Antibody Fv designs against a DUF6894 domain-containing protein

The binder covers a surface of strands and adjoining loops on a DUF6894 domain-containing protein from Methylobacteriaceae. Hydrophobic side chains lie there among many acidic residues and a few arginines. All structures and binding effects described here come from computation, not experiment.

Target sequence: MPVFFFDVCARGRLETDETGLELASAEAAYLEAYAAIPGLTAELLRAGDQAVGYSFVVTNEAERVLFEIPFHEILGRP

Starting Fv: VH: QITLKESGPTLVKPTQTLTLTCTFSGFSLTGKRDKVSWIRQPPGKALEWLALIKSDDEKYNNPSLKSRLTVTKDTSKNQVVLTMTNMDPVDTATYYCARLWVAYVVAYWGQGTLVTVSS VL: DIQMTQSPSSLSTSVGDRVTITCRASQGIDTALAWYQQKPGKAPKLLIYEASMLLSGVASRFSGSGSGTDFTFTISSLQPEDVATYFCQQADDSEITFGQGTKLEIK

Backbone model:
């Protein structure tokens, strides 16, 4: 089953996903990232940060970018 | 925050060996996909890739310079070292170290160091 | 080795104009292409990766398109701060190669 990596990018900050997640498809990877954003945004807000400027960049095992999901596009205004 | 900084001599004489050190922070070059690369730019000219090293110590050198280049890492110091032998005036350039991302995209660049090769 | 051919080599245009720069790969690279901005005396700055994806924090007037061998970089409305040299780069192969650059000036 293919493995997908969920990097978090924010202007000068990069948190790379060194583990990855086995999922059936790129569509499943998109849904995983989409579902995770509300919780991560809440954590950012509690830490005094904001979702603007944060995104998931999702790659496959060949390190090809499949899609990017800006956090704020999923939630609207923080 | 990812930063990289090049250090080493700014002037070398023809035939000498250049040694440059890249000191970085914000990553440790221990993640499965972590890669550091050396890239140079002669004044007013195009960028030229020199070499890259991965966290698993896999290395790639530019074939046109292959025998002249050695790249090593010391992850305990967050450093990558480039050695380039038999320097010539045509090797005068700004030398950058950089972190790659999403395969071979050069995402984060050091400020660069100008190395002049002259007698 | 994958050769990148970039055009034009220089371009002079007016504030507010649309700028188009092209890049051609000697073989197919799918969408593994990046665009950089470099100002004099500075390191290059990544603007676009995967041919069309705008790096977080980069102005929305910058865009990229293309796949395979032919790629285009566009500035929709040139601003004074966009004066720079722009480079493409193939990211498909470990033997990284860059386009020759396009020097952009304001007339």
């Amino acid at each position: 089953m293919p493995v997908f990596f969920f990097d978090v990018c924010a202007r000068g900050r990069l948190e790379t996903d060194e583990t990855g997640l086995e999922l059936a498809s790129a569509e499943a990877a998109y849904l995983e990232a989409y579902a995770a954003i509300p919780g991560l945004t809440a954590e950012l807000l509690r830490a005094g940060d904001q979702a603007v400027g944060y995104s998931f960049v999702v790659t496959n095992e060949a390190e090809r970018v499949l899609f990017e999901i800006p956090f704020h596009e999923i939630l609207g205004r923080p | 925050q990812i930063t990289l900084k090049e250090s080493g001599p700014t002037l070398v004489k023809p035939t000498q060996t250049l040694t440059l050190t890249c000191t970085f922070s914000g990553f440790s070059l221990t993640g499965k996909r972590d890669k550091v690369s050396w890239i140079r730019q002669p004044p007013g000219k195009a960028l030229e890739w020199l070499a890259l090293i991965k966290s698993d110590d896999e290395k790639y050198n530019n074939p046109s310079l292959k025998s002249r280049l050695t790249v090593t890492k010391d992850t305990s110091k967050n450093q990558v070292v480039l050695t380039m032998t038999n320097m010539d005036p045509v090797d005068t350039a700004t030398y950058y170290c950089a972190r790659l991302w999403v395969a071979y995209v050069v995402a984060y660049w050091g400020q660069g160091t100008l190395v002049t090769v002259s007698s | 080795d994958i050769q990148m051919t970039q055009s034009p080599s220089s371009l002079s245009t007016s504030v507010g104009d649309r700028v188009t720069i092209t890049c051609r790969a000697s073989q197919g690279i799918d969408t593994a292409l990046a665009w950089y901005q470099q100002k004099p005396g500075k390191a290059p700055k990544l603007l676009i990766y995967e041919a069309s994806m705008l790096l977080s924090g980069v102005a929305s007037r910058f865009s990229g398109s293309g796949s395979g061998t032919d790629f285009t970089f566009t500035i929709s409305s040139l601003q004074p701060e966009d004066v720079a040299t722009y480079f493409c780069q193939q990211a498909d192969d470990s033997e990284i190669t860059f386009g020759q650059g396009t020097k952009l000036e304001i007339k």

Binder residues carry H: for the heavy chain or L: for the light chain, and target residues have no prefix. Numbering is sequential along each chain and follows no antibody scheme. Each design is made from the current lead, initially the starting Fv, and compared with it.

1. H:Y60F+H:V105T changes residues in CDR-H2 and CDR-H3, neither in steady contact with the target. The binder with this pair is predicted to outbind the starting Fv and becomes the current lead. The new side chains also stay off the target, but L:E50 gains a salt bridge with R64 and L:M53 shifts from V65 to E68. The benefit may be indirect, through loop positioning, and cannot be assigned to either substitution.

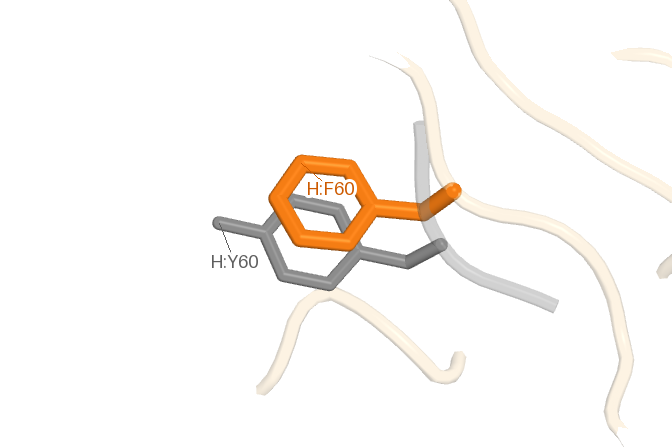
H:Y60F, with no target residue near enough to draw; close-ups show old side chains in gray, new ones in orange and target residues in blue. The close-ups each come from a single predicted structure, whose polar contacts are dashed; the text follows the consensus of the predictions, so the two can differ.

2. H:R33V+L:L55W replaces a CDR-L2 leucine that grazes C9 and a CDR-H1 arginine that lies against F5 and E63, pairs with D7, and hydrogen-bonds to T59 and the D17 backbone. With both present, the binder's hold is expected to loosen greatly. The variant cannot be placed reliably on the target. Valine lacks arginine's reach and charge, a plausible cause, though the bulky tryptophan may contribute.

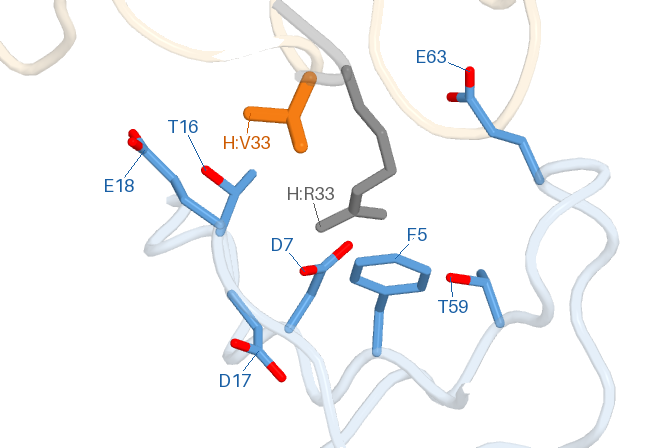
H:R33V laid onto the earlier design's pose, with target residues including F5, D7, T59 and E63.

3. L:L54V+L:S56D alters CDR-L2, where the leucine brushes E68 and the serine hydrogen-bonds to the G53 backbone. In this variant, predicted recognition of the target is poorer. L:V54 makes no lasting contact, while L:D56 rests against R11 and G53 and bonds to the R11 and G12 backbones. H:I2 loses its packing on L14. That loss, or the cost of stripping water from a carboxylate, may outweigh the new hydrogen bonds.

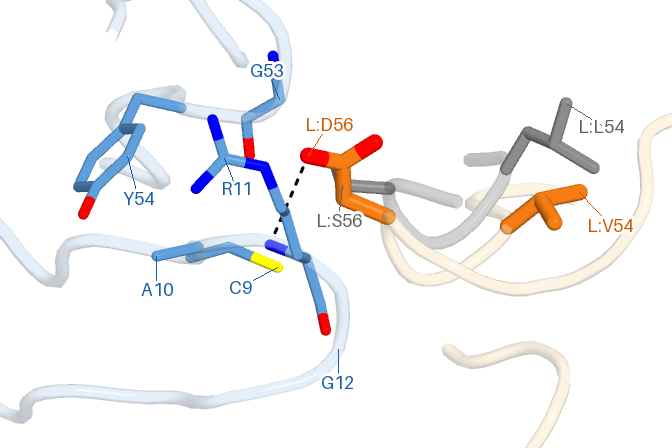
L:L54V+L:S56D with target residues including R11, G12 and G53.

4. The binder is changed by H:S55G+L:E50D, at a CDR-H2 serine with no stable target contact and a CDR-L2 glutamate that pairs with R64 and touches V65. What follows for modelled binding is enhancement, and the design becomes the current lead. The shorter acid keeps both contacts, H:G55 makes none, and H:R33 releases the D17 backbone. These contacts do not explain the gain.

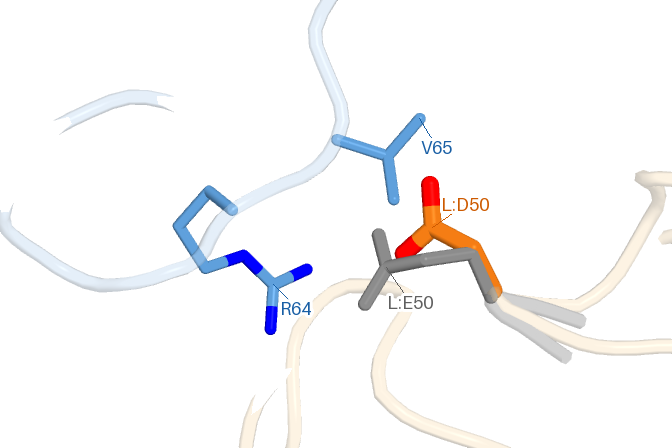
L:E50D with target residues R64 and V65.

5. H:W101M+H:A103R changes CDR-H3. The tryptophan hydrogen-bonds to D7 and covers C9, L14 and V57, while the alanine's backbone bonds to E63. Calculations indicate that the pair strongly disfavors complex formation. No dependable bound structure emerges. Methionine offers neither the broad ring nor its hydrogen-bond donor, and arginine may crowd the loop, so either could be responsible.

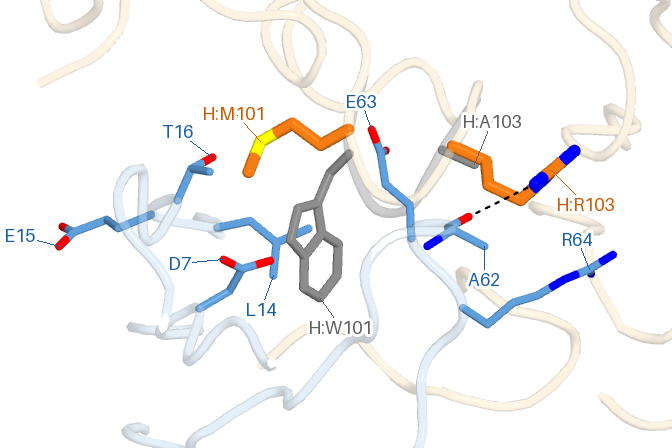
H:W101M+H:A103R with target residues including D7, L14, E63 and R64.

6. H:Y108R+L:D30E replaces a CDR-H3 tyrosine resting on L14 and a CDR-L1 aspartate paired with R64. The binder with these substitutions is predicted to roughly match the current lead, which is retained. L:E30 keeps the salt bridge, and H:R108 trades L14 packing for a hydrogen bond to the G12 backbone. Elsewhere, H:R99 gains a bond to T16 and H:W101 loses contact with C9. The gains and losses may cancel.

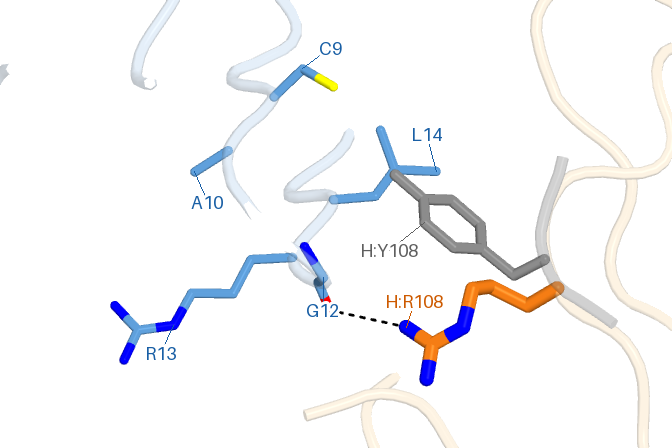
H:Y108R with target residues including G12, R13 and L14.

7. L:D50E+L:S94P lengthens the acid that meets R64 and V65 and replaces a CDR-L3 serine with no regular target partner. With this pair present, the binder's hold is expected to stay about the same, and neither substitution is carried forward. L:E50 keeps both contacts and adds a bond to the V65 backbone, while L:P94 remains off the target. Either acid seems acceptable at L:50.

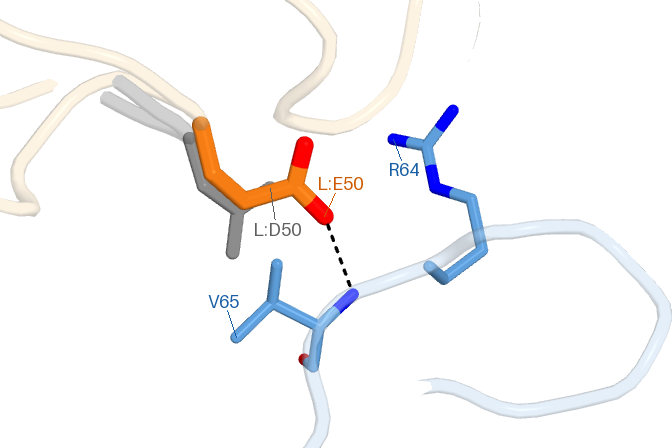
L:D50E with target residues R64 and V65.

8. H:A103E+L:T31S changes the alanine whose backbone bonds to E63 and a CDR-L1 threonine that hydrogen-bonds to R64. In this variant, computed recognition is poorer. H:E103 keeps the backbone bond but now lies against E63, L:S31 loses R64, and the heavy chain's N-terminus loses G12. Repulsion between the glutamates and the missing bond to R64 are both plausible costs.

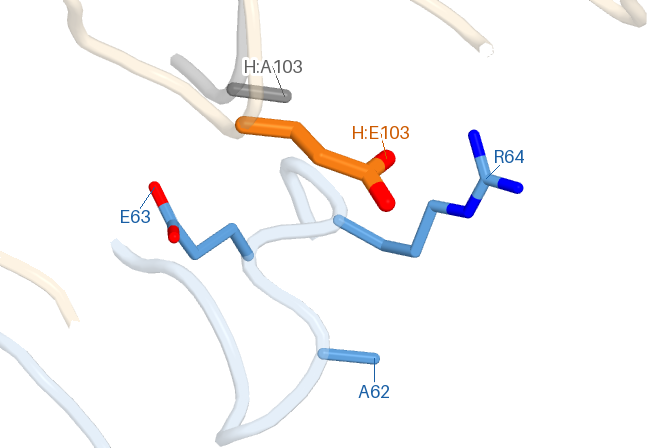
H:A103E with target residues A62, E63 and R64.

9. The binder is changed by H:V102Y+L:S56N, at a CDR-H3 valine seated on V65 and the serine bonded to the G53 backbone. What follows for predicted binding is severe impairment. L:N56 preserves that bond and H:Y102 spreads across V57, T59 and V65, but the heavy chain's N-terminus loses G12 and L14. The ring may be too large for the valine's place, disturbing the fit even as it touches more of the target.

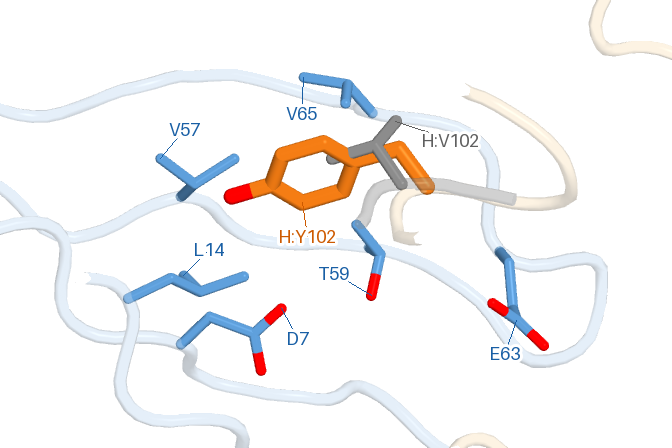
H:V102Y with target residues including V57, T59 and V65.

10. H:Y108I+L:A32Q replaces the tyrosine on L14 and a CDR-L1 alanine that only just reaches R64. Calculations indicate that the pair favors complex formation, and this design becomes the current lead. H:I108 stays on L14, and L:Q32 packs against R64. H:R33 gains a bond to the N60 backbone and H:R99 one to T16, while the heavy chain's N-terminus exchanges G12 for R13. Isoleucine plausibly suits its leucine partner, and glutamine may fill space beside the arginine, but their effects are not separated.

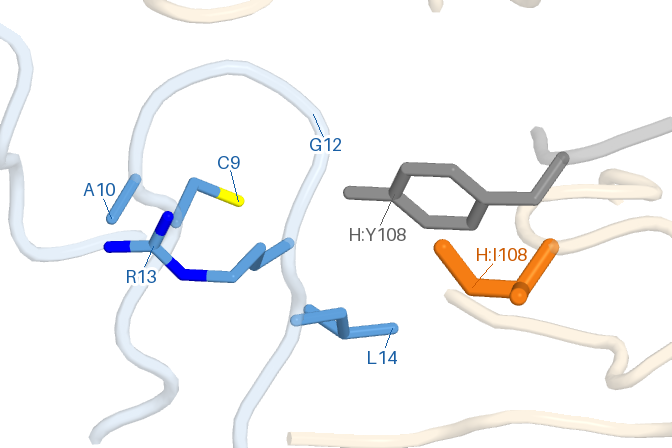
H:Y108I with target residues including G12, R13 and L14.

11. H:K35R+H:V102Y changes a CDR-H1 lysine paired with E63 and the valine on V65. The binder with this pair is predicted to underperform the current lead by a wide margin. H:R35 keeps the salt bridge, and H:Y102 again spans V57, T59 and V65. H:R33 leaves N60 and E63 for D7 and D17, and L:D92 pairs with R64. A large loss with two different partner substitutions points to the tyrosine's bulk, although it is not tested alone.

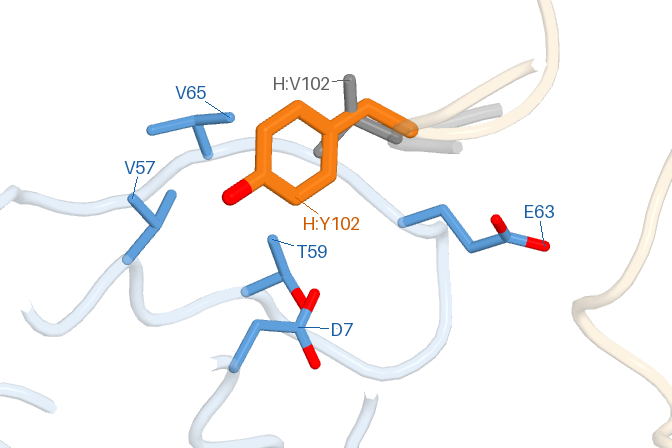
H:V102Y with target residues D7, V57, T59, E63 and V65.

12. H:V36I+L:Q32A changes a CDR-H1 valine without steady target contact and the glutamine lying against R64. With both present, the binder's hold is expected to loosen. Neither new residue engages the target. Lost packing on R64 is the simplest explanation, though the isoleucine could have an effect within the Fv.

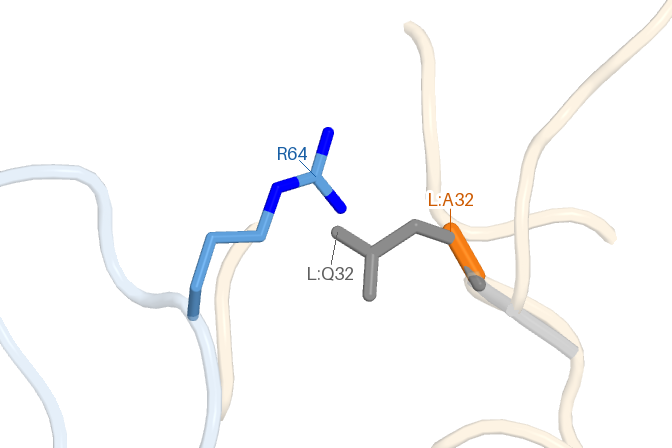
L:Q32A with target residue R64.

13. H:R33G+H:R99I removes two arginines. The first touches F5 and E63 and bonds to T59 and the N60 backbone, and the second, in CDR-H3, bonds to T16. In this variant, modelled recognition is far poorer. Its placement is too uncertain for contacts to be read. Losing two long, positive hydrogen-bond donors is probably costly against so acidic a surface.

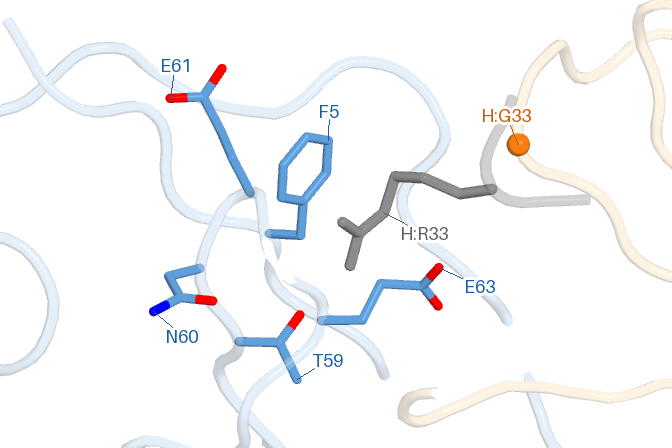
H:R33G laid onto the earlier design's pose, with target residues including F5, T59, N60 and E63.

14. The binder is changed by H:W101N+H:I108V, at the tryptophan that meets D7, C9, L14 and V57 and the isoleucine on L14. What follows for computed binding is a large impairment. The model settles on no trustworthy complex. Both substitutions shrink side chains covering L14, and asparagine, like methionine, probably cannot stand in for the indole ring.

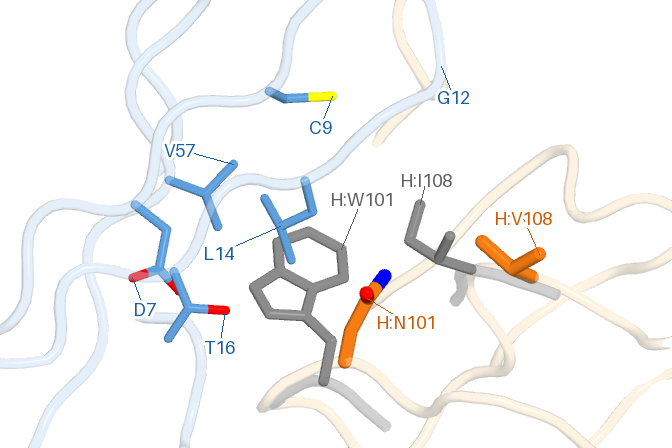
H:W101N+H:I108V with target residues including D7, C9, L14 and V57.

15. H:F27M+L:Q32N replaces a CDR-H1 phenylalanine that skims E18 and the glutamine against R64. Calculations indicate that the pair strongly disfavors complex formation. H:M27 has no stable contact, and the shorter L:N32 scarcely reaches R64. H:I2 loses its packing on L14, and H:R33 moves from T59 and N60 to D7 and D17. Reduced reach at L:32 fits the alanine result, but the phenylalanine may also support the loop that presents H:R33.

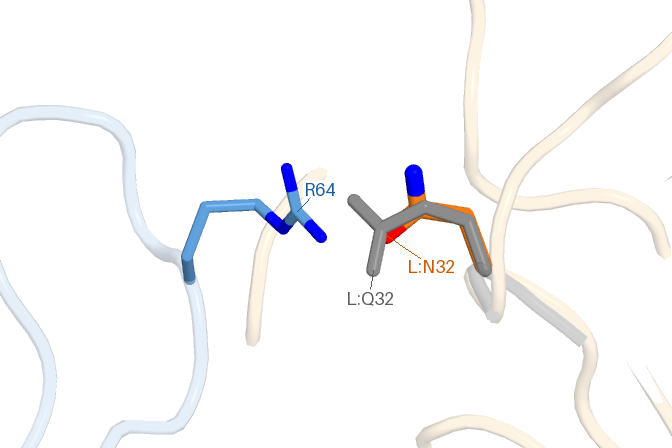
L:Q32N with target residue R64.

16. H:S28G+H:R33Y alters CDR-H1 at a serine in marginal contact with E18 and the arginine that meets F5, T59, N60 and E63. The binder with these substitutions is predicted to fall far short of the current lead. No reliable pose results. Tyrosine offers size and a hydroxyl but no positive charge, which may be insufficient here, and glycine may also make the loop more flexible.

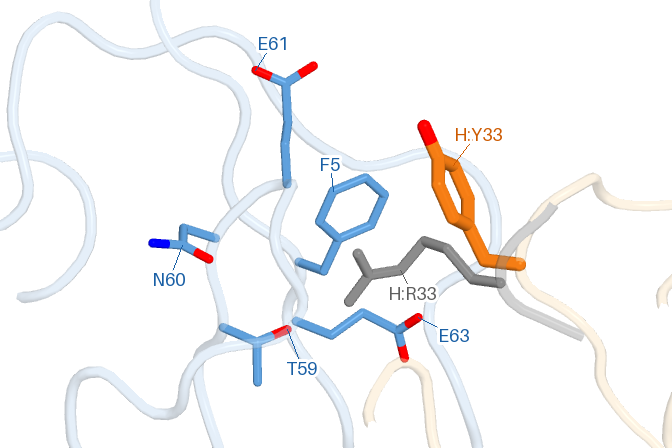
H:R33Y laid onto the earlier design's pose, with target residues including F5, T59, N60 and E63.

17. H:R33L+H:I108W replaces that same arginine, beside F5, T59, N60 and E63, and the isoleucine on L14. With both present, the binder's hold is expected to loosen sharply. The bound arrangement is again uncertain. Leucine can pack but cannot make arginine's side-chain hydrogen bonds or supply its charge, a likely cost to which the larger tryptophan may add.

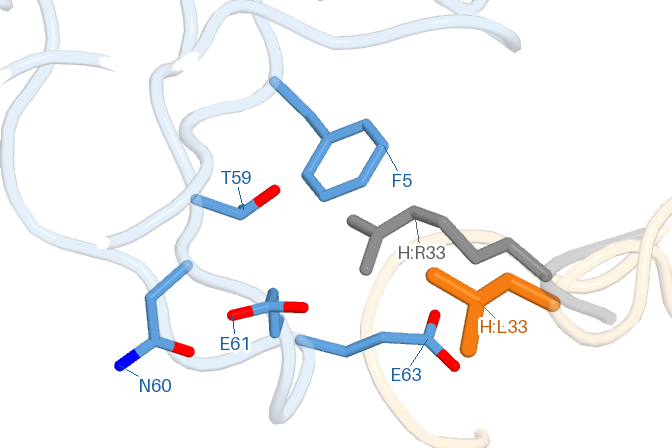
H:R33L laid onto the earlier design's pose, with target residues including F5, T59, N60 and E63.

Design 10 ranks highest overall and is predicted to bind far better than the starting Fv. It carries H:S55G+H:Y60F+H:V105T+H:Y108I+L:A32Q+L:E50D, and its interface is modelled with confidence.

Final Fv: VH: QITLKESGPTLVKPTQTLTLTCTFSGFSLTGKRDKVSWIRQPPGKALEWLALIKGDDEKFNNPSLKSRLTVTKDTSKNQVVLTMTNMDPVDTATYYCARLWVAYTVAIWGQGTLVTVSS VL: DIQMTQSPSSLSTSVGDRVTITCRASQGIDTQLAWYQQKPGKAPKLLIYDASMLLSGVASRFSGSGSGTDFTFTISSLQPEDVATYFCQQADDSEITFGQGTKLEIK

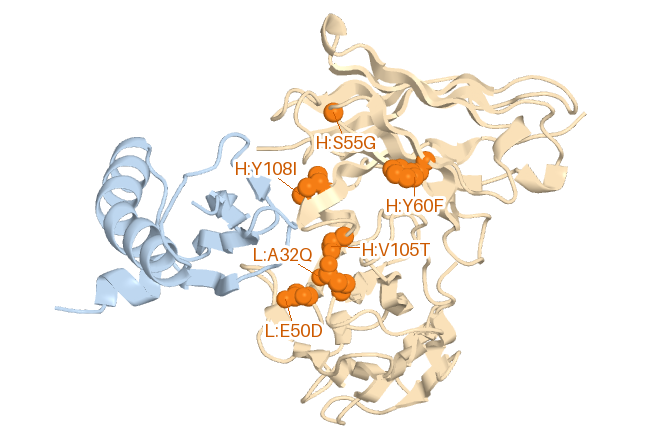
The whole final complex, with the target in pale blue, the binder in pale orange and side chains that differ from the start as orange spheres.

The predictions favor a binder that covers the target's hydrophobic patch with closely fitted side chains. Tryptophan at H:101 spans C9, L14 and V57 while bonding to D7, and a compact valine at H:102 joins L:Y49 on V65. The best design has isoleucine at H:108 against L14, though that position appears more tolerant.

Around the patch, the predictions favor arginine at H:33, between F5, T59, N60 and E63. Every design that replaces it fares far worse, although each also carries a second substitution. H:K35 pairs with E63, and H:R99 bonds to T16. On the light chain, the favored arrangement surrounds R64 with a glutamine at L:32 and an acid of either length at L:30 and L:50, and keeps serine at L:56 by the G53 backbone.

The modelled results argue against replacing H:R33 or H:W101, placing a bulky ring at H:102, shortening L:Q32, or adding an acid at H:103 or L:56. They also give little reason to pursue extra contacts alone, since several designs gain packing, hydrogen bonds or salt bridges and are still predicted to bind less well.